Engineer: The target is an RNA-binding S4 domain-containing protein from the Terrabacteria group: MRVDKYLQISQLVRRRVMAQRLCDAGRIQINERRAKPAAPVAVGDVLDVNLGERRLRVRVLHLPASPREAARTAPFEILDQERTGRWP

The starting nanobody, numbered sequentially like the target, is: QVQLVESGGGLVQAGGSLRLSCAASGSTDDIFAMGWYRQAPGKERELVAAIIGEIVIVYADSVKGRFTISRDNAKNTVYLQMNSLKPEDTAVYYCNFVLLGDSPDIVFAEDYWGKGTPVTVSS

In silico complex, binder last:
Amino acid sequence: MRVDKYLQISQLVRRRVMAQRLCDAGRIQINERRAKPAAPVAVGDVLDVNLGERRLRVRVLHLPASPREAARTAPFEILDQERTGRWP
Amino acid sequence: QVQLVESGGGLVQAGGSLRLSCAASGSTDDIFAMGWYRQAPGKERELVAAIIGEIVIVYADSVKGRFTISRDNAKNTVYLQMNSLKPEDTAVYYCNFVLLGDSPDIVFAEDYWGKGTPVTVSS
């Protein structure tokens, strides 16, 4: 499964177009390597989502067939989340 | 631009319950996260609960089992049900929305914050 599809179908990112743009901007890594939109995702992979002041790392648990399946059985587990930004 | 309107705070006795609401209005492209933070006098603002993406829920250890975060996607609204309230929960509660915006050259995340709603739990 492509990482841009996985990000959307697992419900980490609402729209696939945005998931693709995140990949193209260097915001997504698979196993510590920058991922292109088409990069394959496998069970056990670690996804790194870097949004600047927010960072999220998840381990892939399964590849859901639909967003509804992702809602029933968590497709990933959170390994780490950081917020390095300043409060308003 | 997004505006956040919080409601549901107030004064309640220990053991009581309150439900906070936060509605986002304006242009929302992609909501990445929504949640609640709190700040007691003389302390730093801390996470209470957050929804990341559509399905990932995170709670502070101090509120697990007592507080429940939920959302209504049709209304762009996040809720915090606070049960079994303790005097230690007294704080100003702030809602937070994180939106993913895009432009031709930049993908970015922006934090939006409510003005805060005071919660006082008396013994």

Analyst: All structures and binding changes here are computed, and none is confirmed by measurement.

Engineer: What is your verdict on A33E in CDR1: a help, a hindrance, or neither?

Analyst: A large predicted help. The binder's Ala33 has no steady contact, whereas glutamate forms salt bridges with the target's Arg54 and Arg83. Supplying a negative charge to these strand arginines probably explains the gain. This design becomes the current lead.

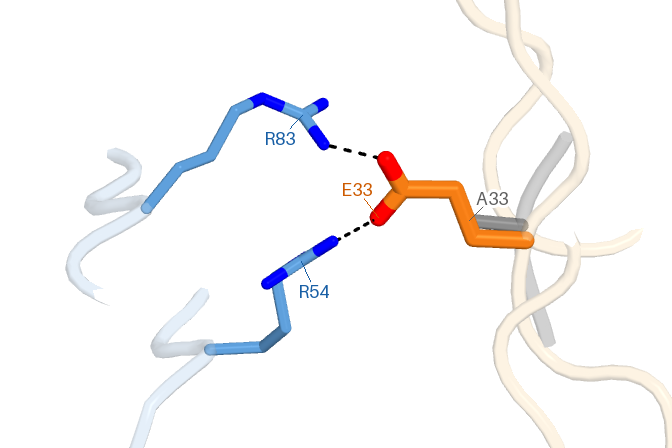
A33E beside target Arg54 and Arg83, with the old side chain gray, the new one orange and target residues blue. Only one of the repeated predictions is pictured each time, with dashes for its possible hydrogen bonds; the discussion ignores those that don't recur across predictions.

Engineer: Is the binder worse than the current lead after V98I in CDR3?

Analyst: No, it is predicted to bind about the same. Valine only grazes target Arg54, while the larger isoleucine rests against Arg54 and Arg83. The binder's Glu33 loses its bridge to Arg83, perhaps cancelling the benefit. Valine stays.

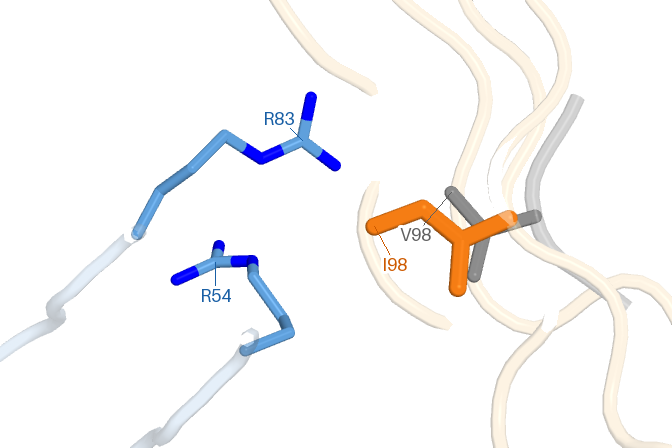
V98I with target Arg54 and Arg83.

Engineer: Suppose D29Y were present in CDR1. Would the binder become poorer?

Analyst: No, it should be about as good. Aspartate brushes target Arg14 and Arg15, and tyrosine only brushes Arg14, so this position seems peripheral. The current lead stands.

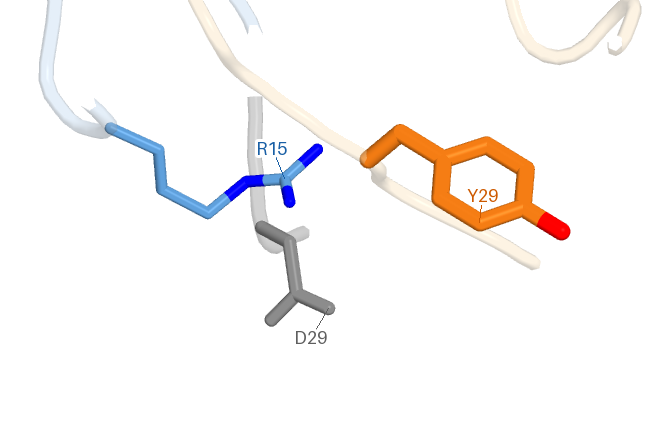
D29Y with target Arg15.

Engineer: Do E54Q and V56A in CDR2 help or hinder?

Analyst: They help, by prediction. Glutamine keeps the backbone-to-backbone hydrogen bond with target Gln11 but gives up glutamate's salt bridge to Arg14. Alanine, like valine, touches target Phe76 and Ile78, and the binder's Ile52 now reaches Ile78 too. These contacts don't clearly explain the gain or single out either mutation. Both enter the current lead.

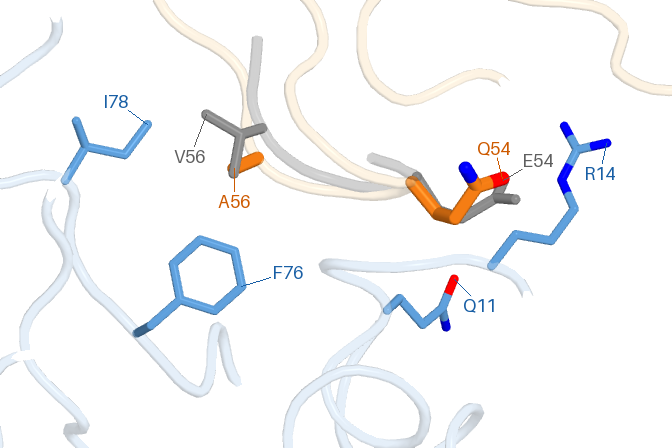
E54Q and V56A with target Gln11, Arg14, Phe76 and Ile78.

Engineer: Does binding suffer with F32R in CDR1 plus N96W and I106G in CDR3?

Analyst: Yes, it is predicted to be far worse. In the current lead, Phe32 nestles among target Leu12, Val49, Leu51 and Leu56, Asn96 hydrogen-bonds to target Arg83, and Ile106 skims target Arg27. The new design cannot be placed reliably on the target, so its contacts are unknown. A charge in that hydrophobic patch is one plausible cause. All three are dropped.

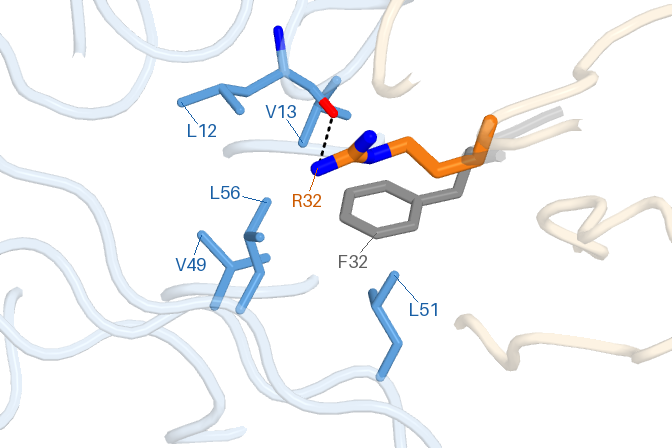
F32R with target Leu12, Val13, Val49, Leu51 and Leu56.

Engineer: Would I31E and F32L in CDR1, with N96Y in CDR3, make a poorer binder?

Analyst: Yes, a poorer one in the prediction. Glu31 bridges to target Arg14, which isoleucine hardly reached. But Leu32 only grazes the leucines that phenylalanine sat against, and Tyr96 leans on target Arg83 without asparagine's hydrogen bond. Those losses may outweigh the new bridge, and none of these is kept.

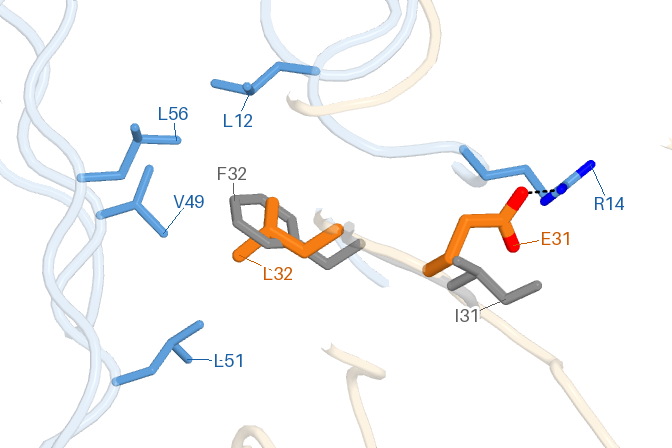
F32L and I31E with target Leu12, Arg14, Val49, Leu51 and Leu56.

Engineer: How do you judge D30Y with I31H, both in CDR1?

Analyst: A predicted hindrance. Tyr30 lies along target Gln11, Val13 and Arg14 and hydrogen-bonds to the Gln11 backbone, but aspartate's salt bridge to Arg15 is gone. His31 makes no lasting contact, and the binder's Gln54 loses its backbone bond to Gln11. The new packing apparently cannot replace those polar links, so the current lead holds.

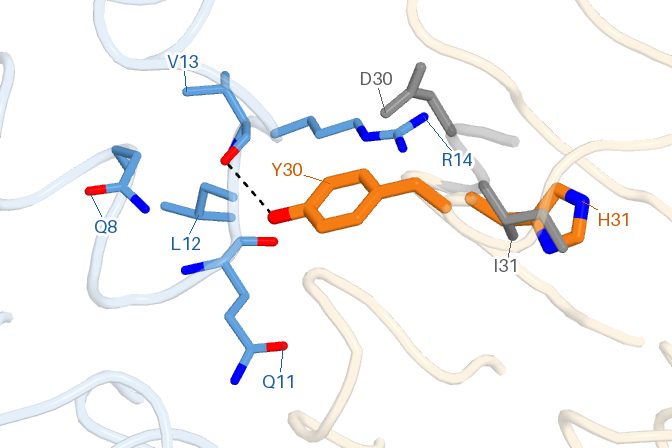
D30Y and I31H, with the old binder laid onto the new pose, near target Gln11, Val13 and Arg14.

Engineer: Is the binder worse after D30E in CDR1 and A109I in CDR3?

Analyst: No, it is expected to bind better. Glutamate keeps the bridge to target Arg15, and this longer side chain also hydrogen-bonds to the Arg14 backbone and contacts Met18. Ile109 retains alanine's contact with target Leu51 and adds Arg27. Extra reach at either position could be responsible, even though the binder's Glu33 lets go of Arg83. The current lead takes both.

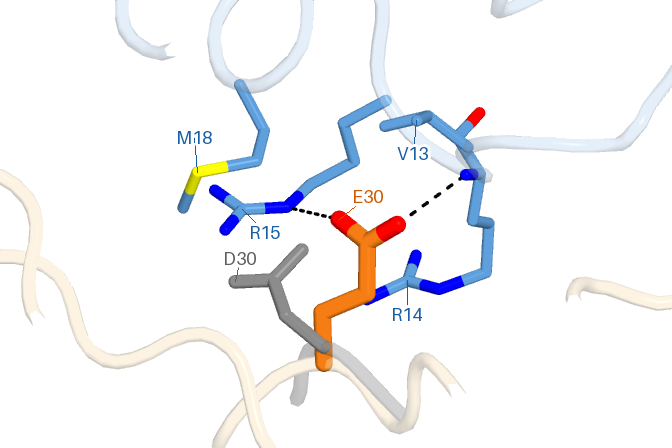
D30E with target Val13, Arg14, Arg15 and Met18.

Engineer: Suppose it carried E30A in CDR1 and D111N in CDR3. Would it be poorer?

Analyst: Yes, as modelled. Ala30 loses glutamate's whole hold on target Arg14, Arg15 and Met18. Asn111 removes a like charge near target Glu53, but trades the Arg83 salt bridge for a hydrogen bond. Losing either acid could hurt on this arginine-rich surface, and both acids stay.

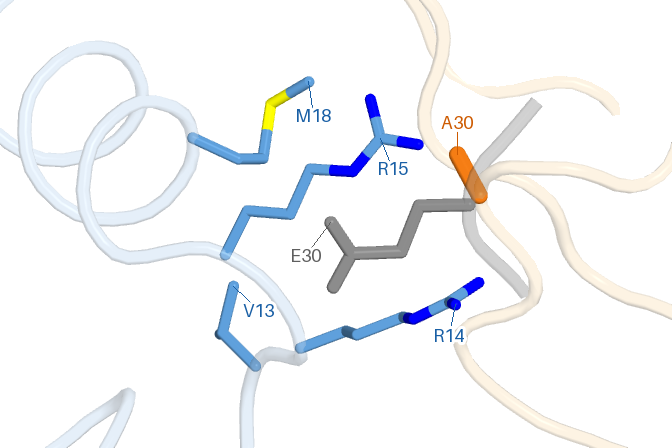
E30A with target Val13, Arg14, Arg15 and Met18.

Engineer: What about P104G, D105G and I106R in CDR3: help, hindrance or neither?

Analyst: A computed help. None of the old residues has a steady contact, and of the new ones only Gly105 does, through a backbone hydrogen bond to target Arg21. The binder's Leu100 also gains target Leu22. A more flexible loop may settle better against that helix, though the credit cannot be divided. All three join the current lead.

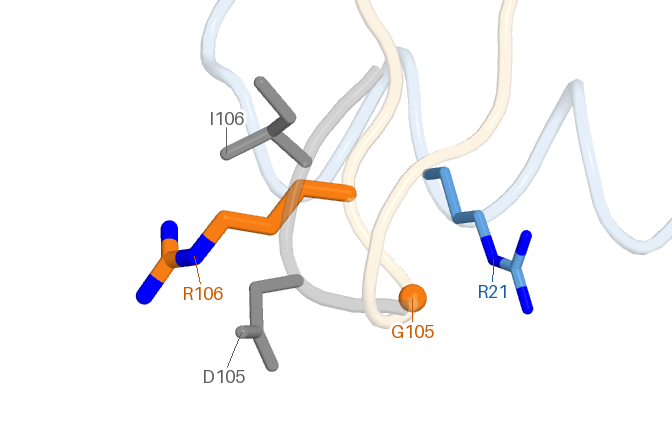
D105G and I106R with target Arg21.

Engineer: Does V58I in CDR2 leave the binder worse off?

Analyst: No, predicted binding is about the same. Isoleucine sits against target Ile78 and Gln81, which valine scarcely reaches, but framework hydrogen bonds to the target's Gly85 and Trp87 disappear. The changes may offset each other, and valine remains.

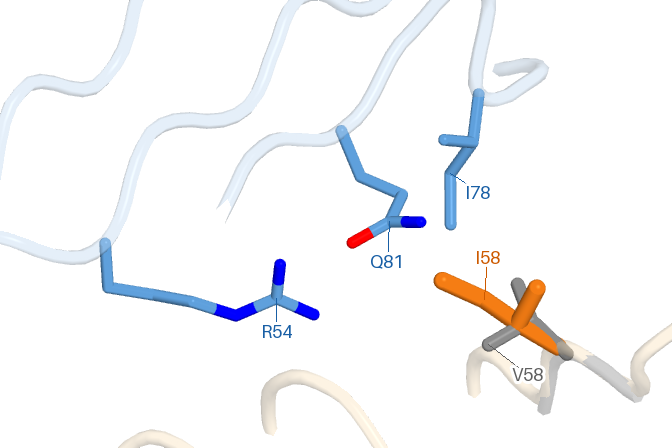
V58I with target Arg54, Ile78 and Gln81.

Engineer: Would E33D in CDR1 with Q54T in CDR2 weaken it?

Analyst: Yes, it is expected to be weaker. Asp33 still bridges to target Arg54 but no longer lies against it. Thr54 keeps the backbone bond to target Gln11 while losing Arg14, and the binder's Phe32 slips from target Leu12 and Leu56. The shorter side chains seem to fit less snugly, so neither is adopted.

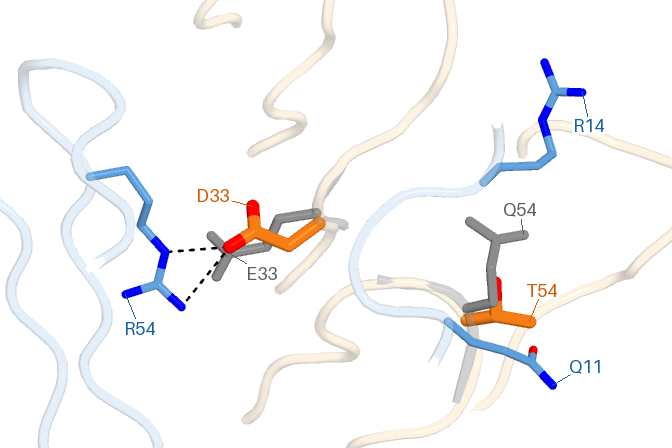
Q54T and E33D with target Gln11, Arg14 and Arg54.

Engineer: What is your verdict on L100R, G105A and I109Y, all in CDR3?

Analyst: A large predicted hindrance. The pose shifts, and Arg100 abandons leucine's place on target Met18 and Leu22 to bond with the Gln11 and Leu12 backbone. Ala105 loses the hydrogen bond to target Arg21, and Tyr109 keeps Leu51 but loses Arg27. The binder's Glu30 also parts from Arg15. A charge may suit that hydrophobic spot poorly, though any of the three could contribute. The current lead is unchanged.

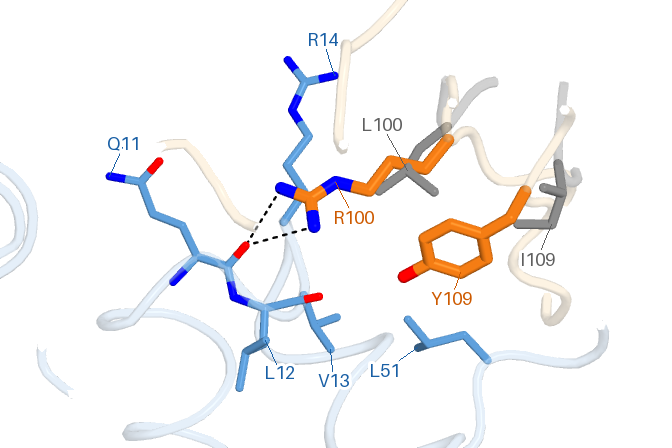
L100R and I109Y, with the old binder laid onto the new pose, near target Gln11, Leu12, Val13, Arg14 and Leu51.

Engineer: Is binding worse with E30Q in CDR1 and V58T in CDR2?

Analyst: Yes, far worse by prediction. Glutamine is about glutamate's size, yet loses the salt bridge to target Arg15 and the backbone bonds to Arg14 and Arg15. Thr58 gains a hydrogen bond to target Gln81, while the binder's Phe32 loses Val49 and Leu56. The missing charge is a likely cause, although V58T may share the blame. Neither is kept.

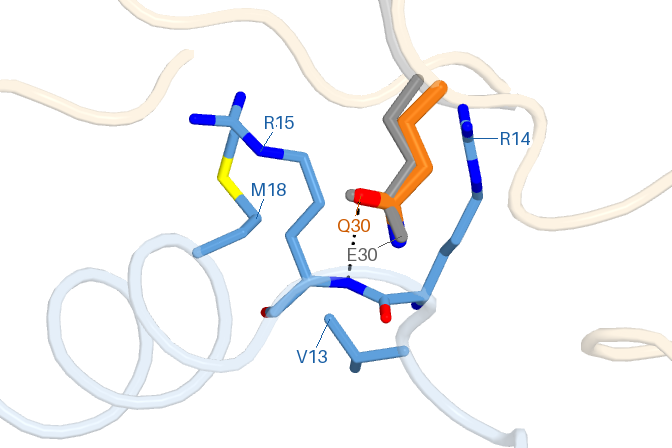
E30Q with target Val13, Arg14, Arg15 and Met18.

Engineer: Suppose E30K in CDR1 came with D111Q in CDR3. Would the binder be poorer?

Analyst: Yes, the prediction is poorer. Lys30 finds no steady partner, plausibly repelled by the arginines that glutamate held. Gln111 hydrogen-bonds to target Glu53, Arg54 and the Thr84 backbone, but forfeits aspartate's bridge to Arg83. The current lead keeps its acids.

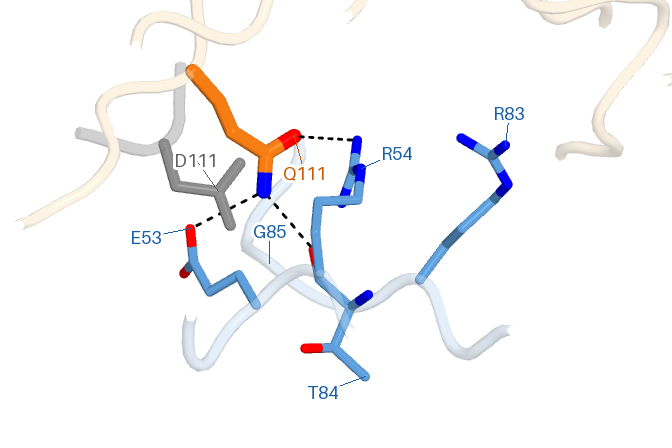
D111Q with target Glu53, Arg54, Arg83, Thr84 and Gly85.

Engineer: Is F32R alone, in CDR1, a help or a hindrance?

Analyst: A predicted hindrance. Of phenylalanine's partners on the target, arginine keeps Leu51 and loses Leu12, Val49 and Leu56. With the mutation isolated, this is good evidence that the patch prefers a large nonpolar group. Phenylalanine stays.

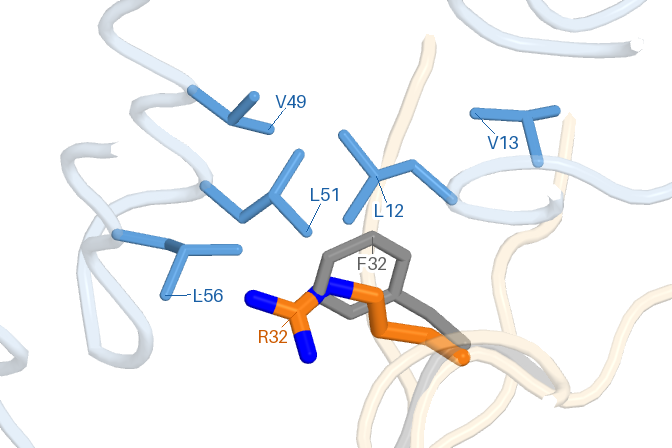
F32R with target Leu12, Val13, Val49, Leu51 and Leu56.

Engineer: Is the binder worse after G105R in CDR3?

Analyst: No, it should bind about the same. Glycine's backbone bond to target Arg21 is lost, but the binder's Asp102 gains a salt bridge to target Arg15, perhaps compensating. Glycine seems dispensable here, though the current lead retains it.

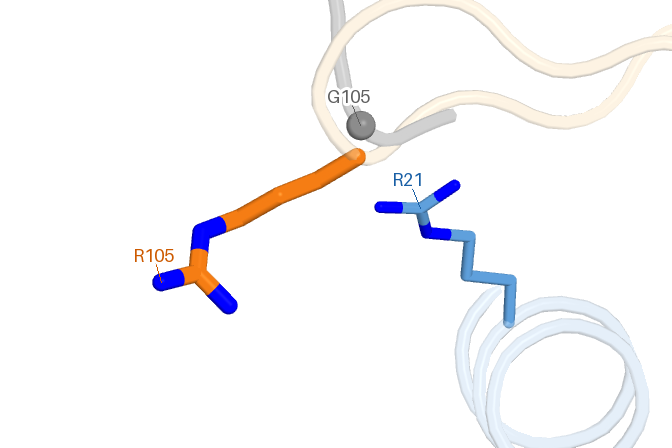
G105R with target Arg21.

Engineer: Which design is best overall?

Analyst: The one carrying D30E, A33E, E54Q, V56A, P104G, D105G, I106R and A109I. It has a confidently modelled interface and is predicted to bind far better than the start: QVQLVESGGGLVQAGGSLRLSCAASGSTDEIFEMGWYRQAPGKERELVAAIIGQIAIVYADSVKGRFTISRDNAKNTVYLQMNSLKPEDTAVYYCNFVLLGDSGGRVFIEDYWGKGTPVTVSS

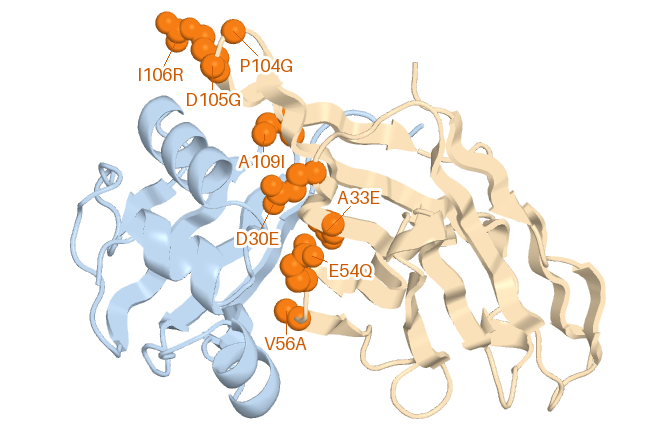
The final complex, with the target pale blue, the binder pale orange and side chains that differ from the start as orange spheres.

Engineer: What does this target want from a binder?

Analyst: The predictions favor acids facing its arginines: binder Glu33 at Arg54, Glu30 at Arg15, and probably Asp111 at Arg83. Glu33 has the cleanest support, since the other two change only alongside further mutations.

They also favor nonpolar side chains on its hydrophobic patches, most clearly binder Phe32 among Leu12, Val49, Leu51 and Leu56, and more tentatively Leu100 on Met18 and Leu22 and Ile109 on Leu51. In the final model, the binder's Gln54 backbone pairs with target Gln11, and framework residues including Tyr37 and Trp113 surround target Trp87.

Avoid removing or reversing the charge at binder position 30, placing arginine at 32 or probably 100, and shortening 33 and 54 together. Extra bulk at 29, 58 or 98 brings no predicted gain.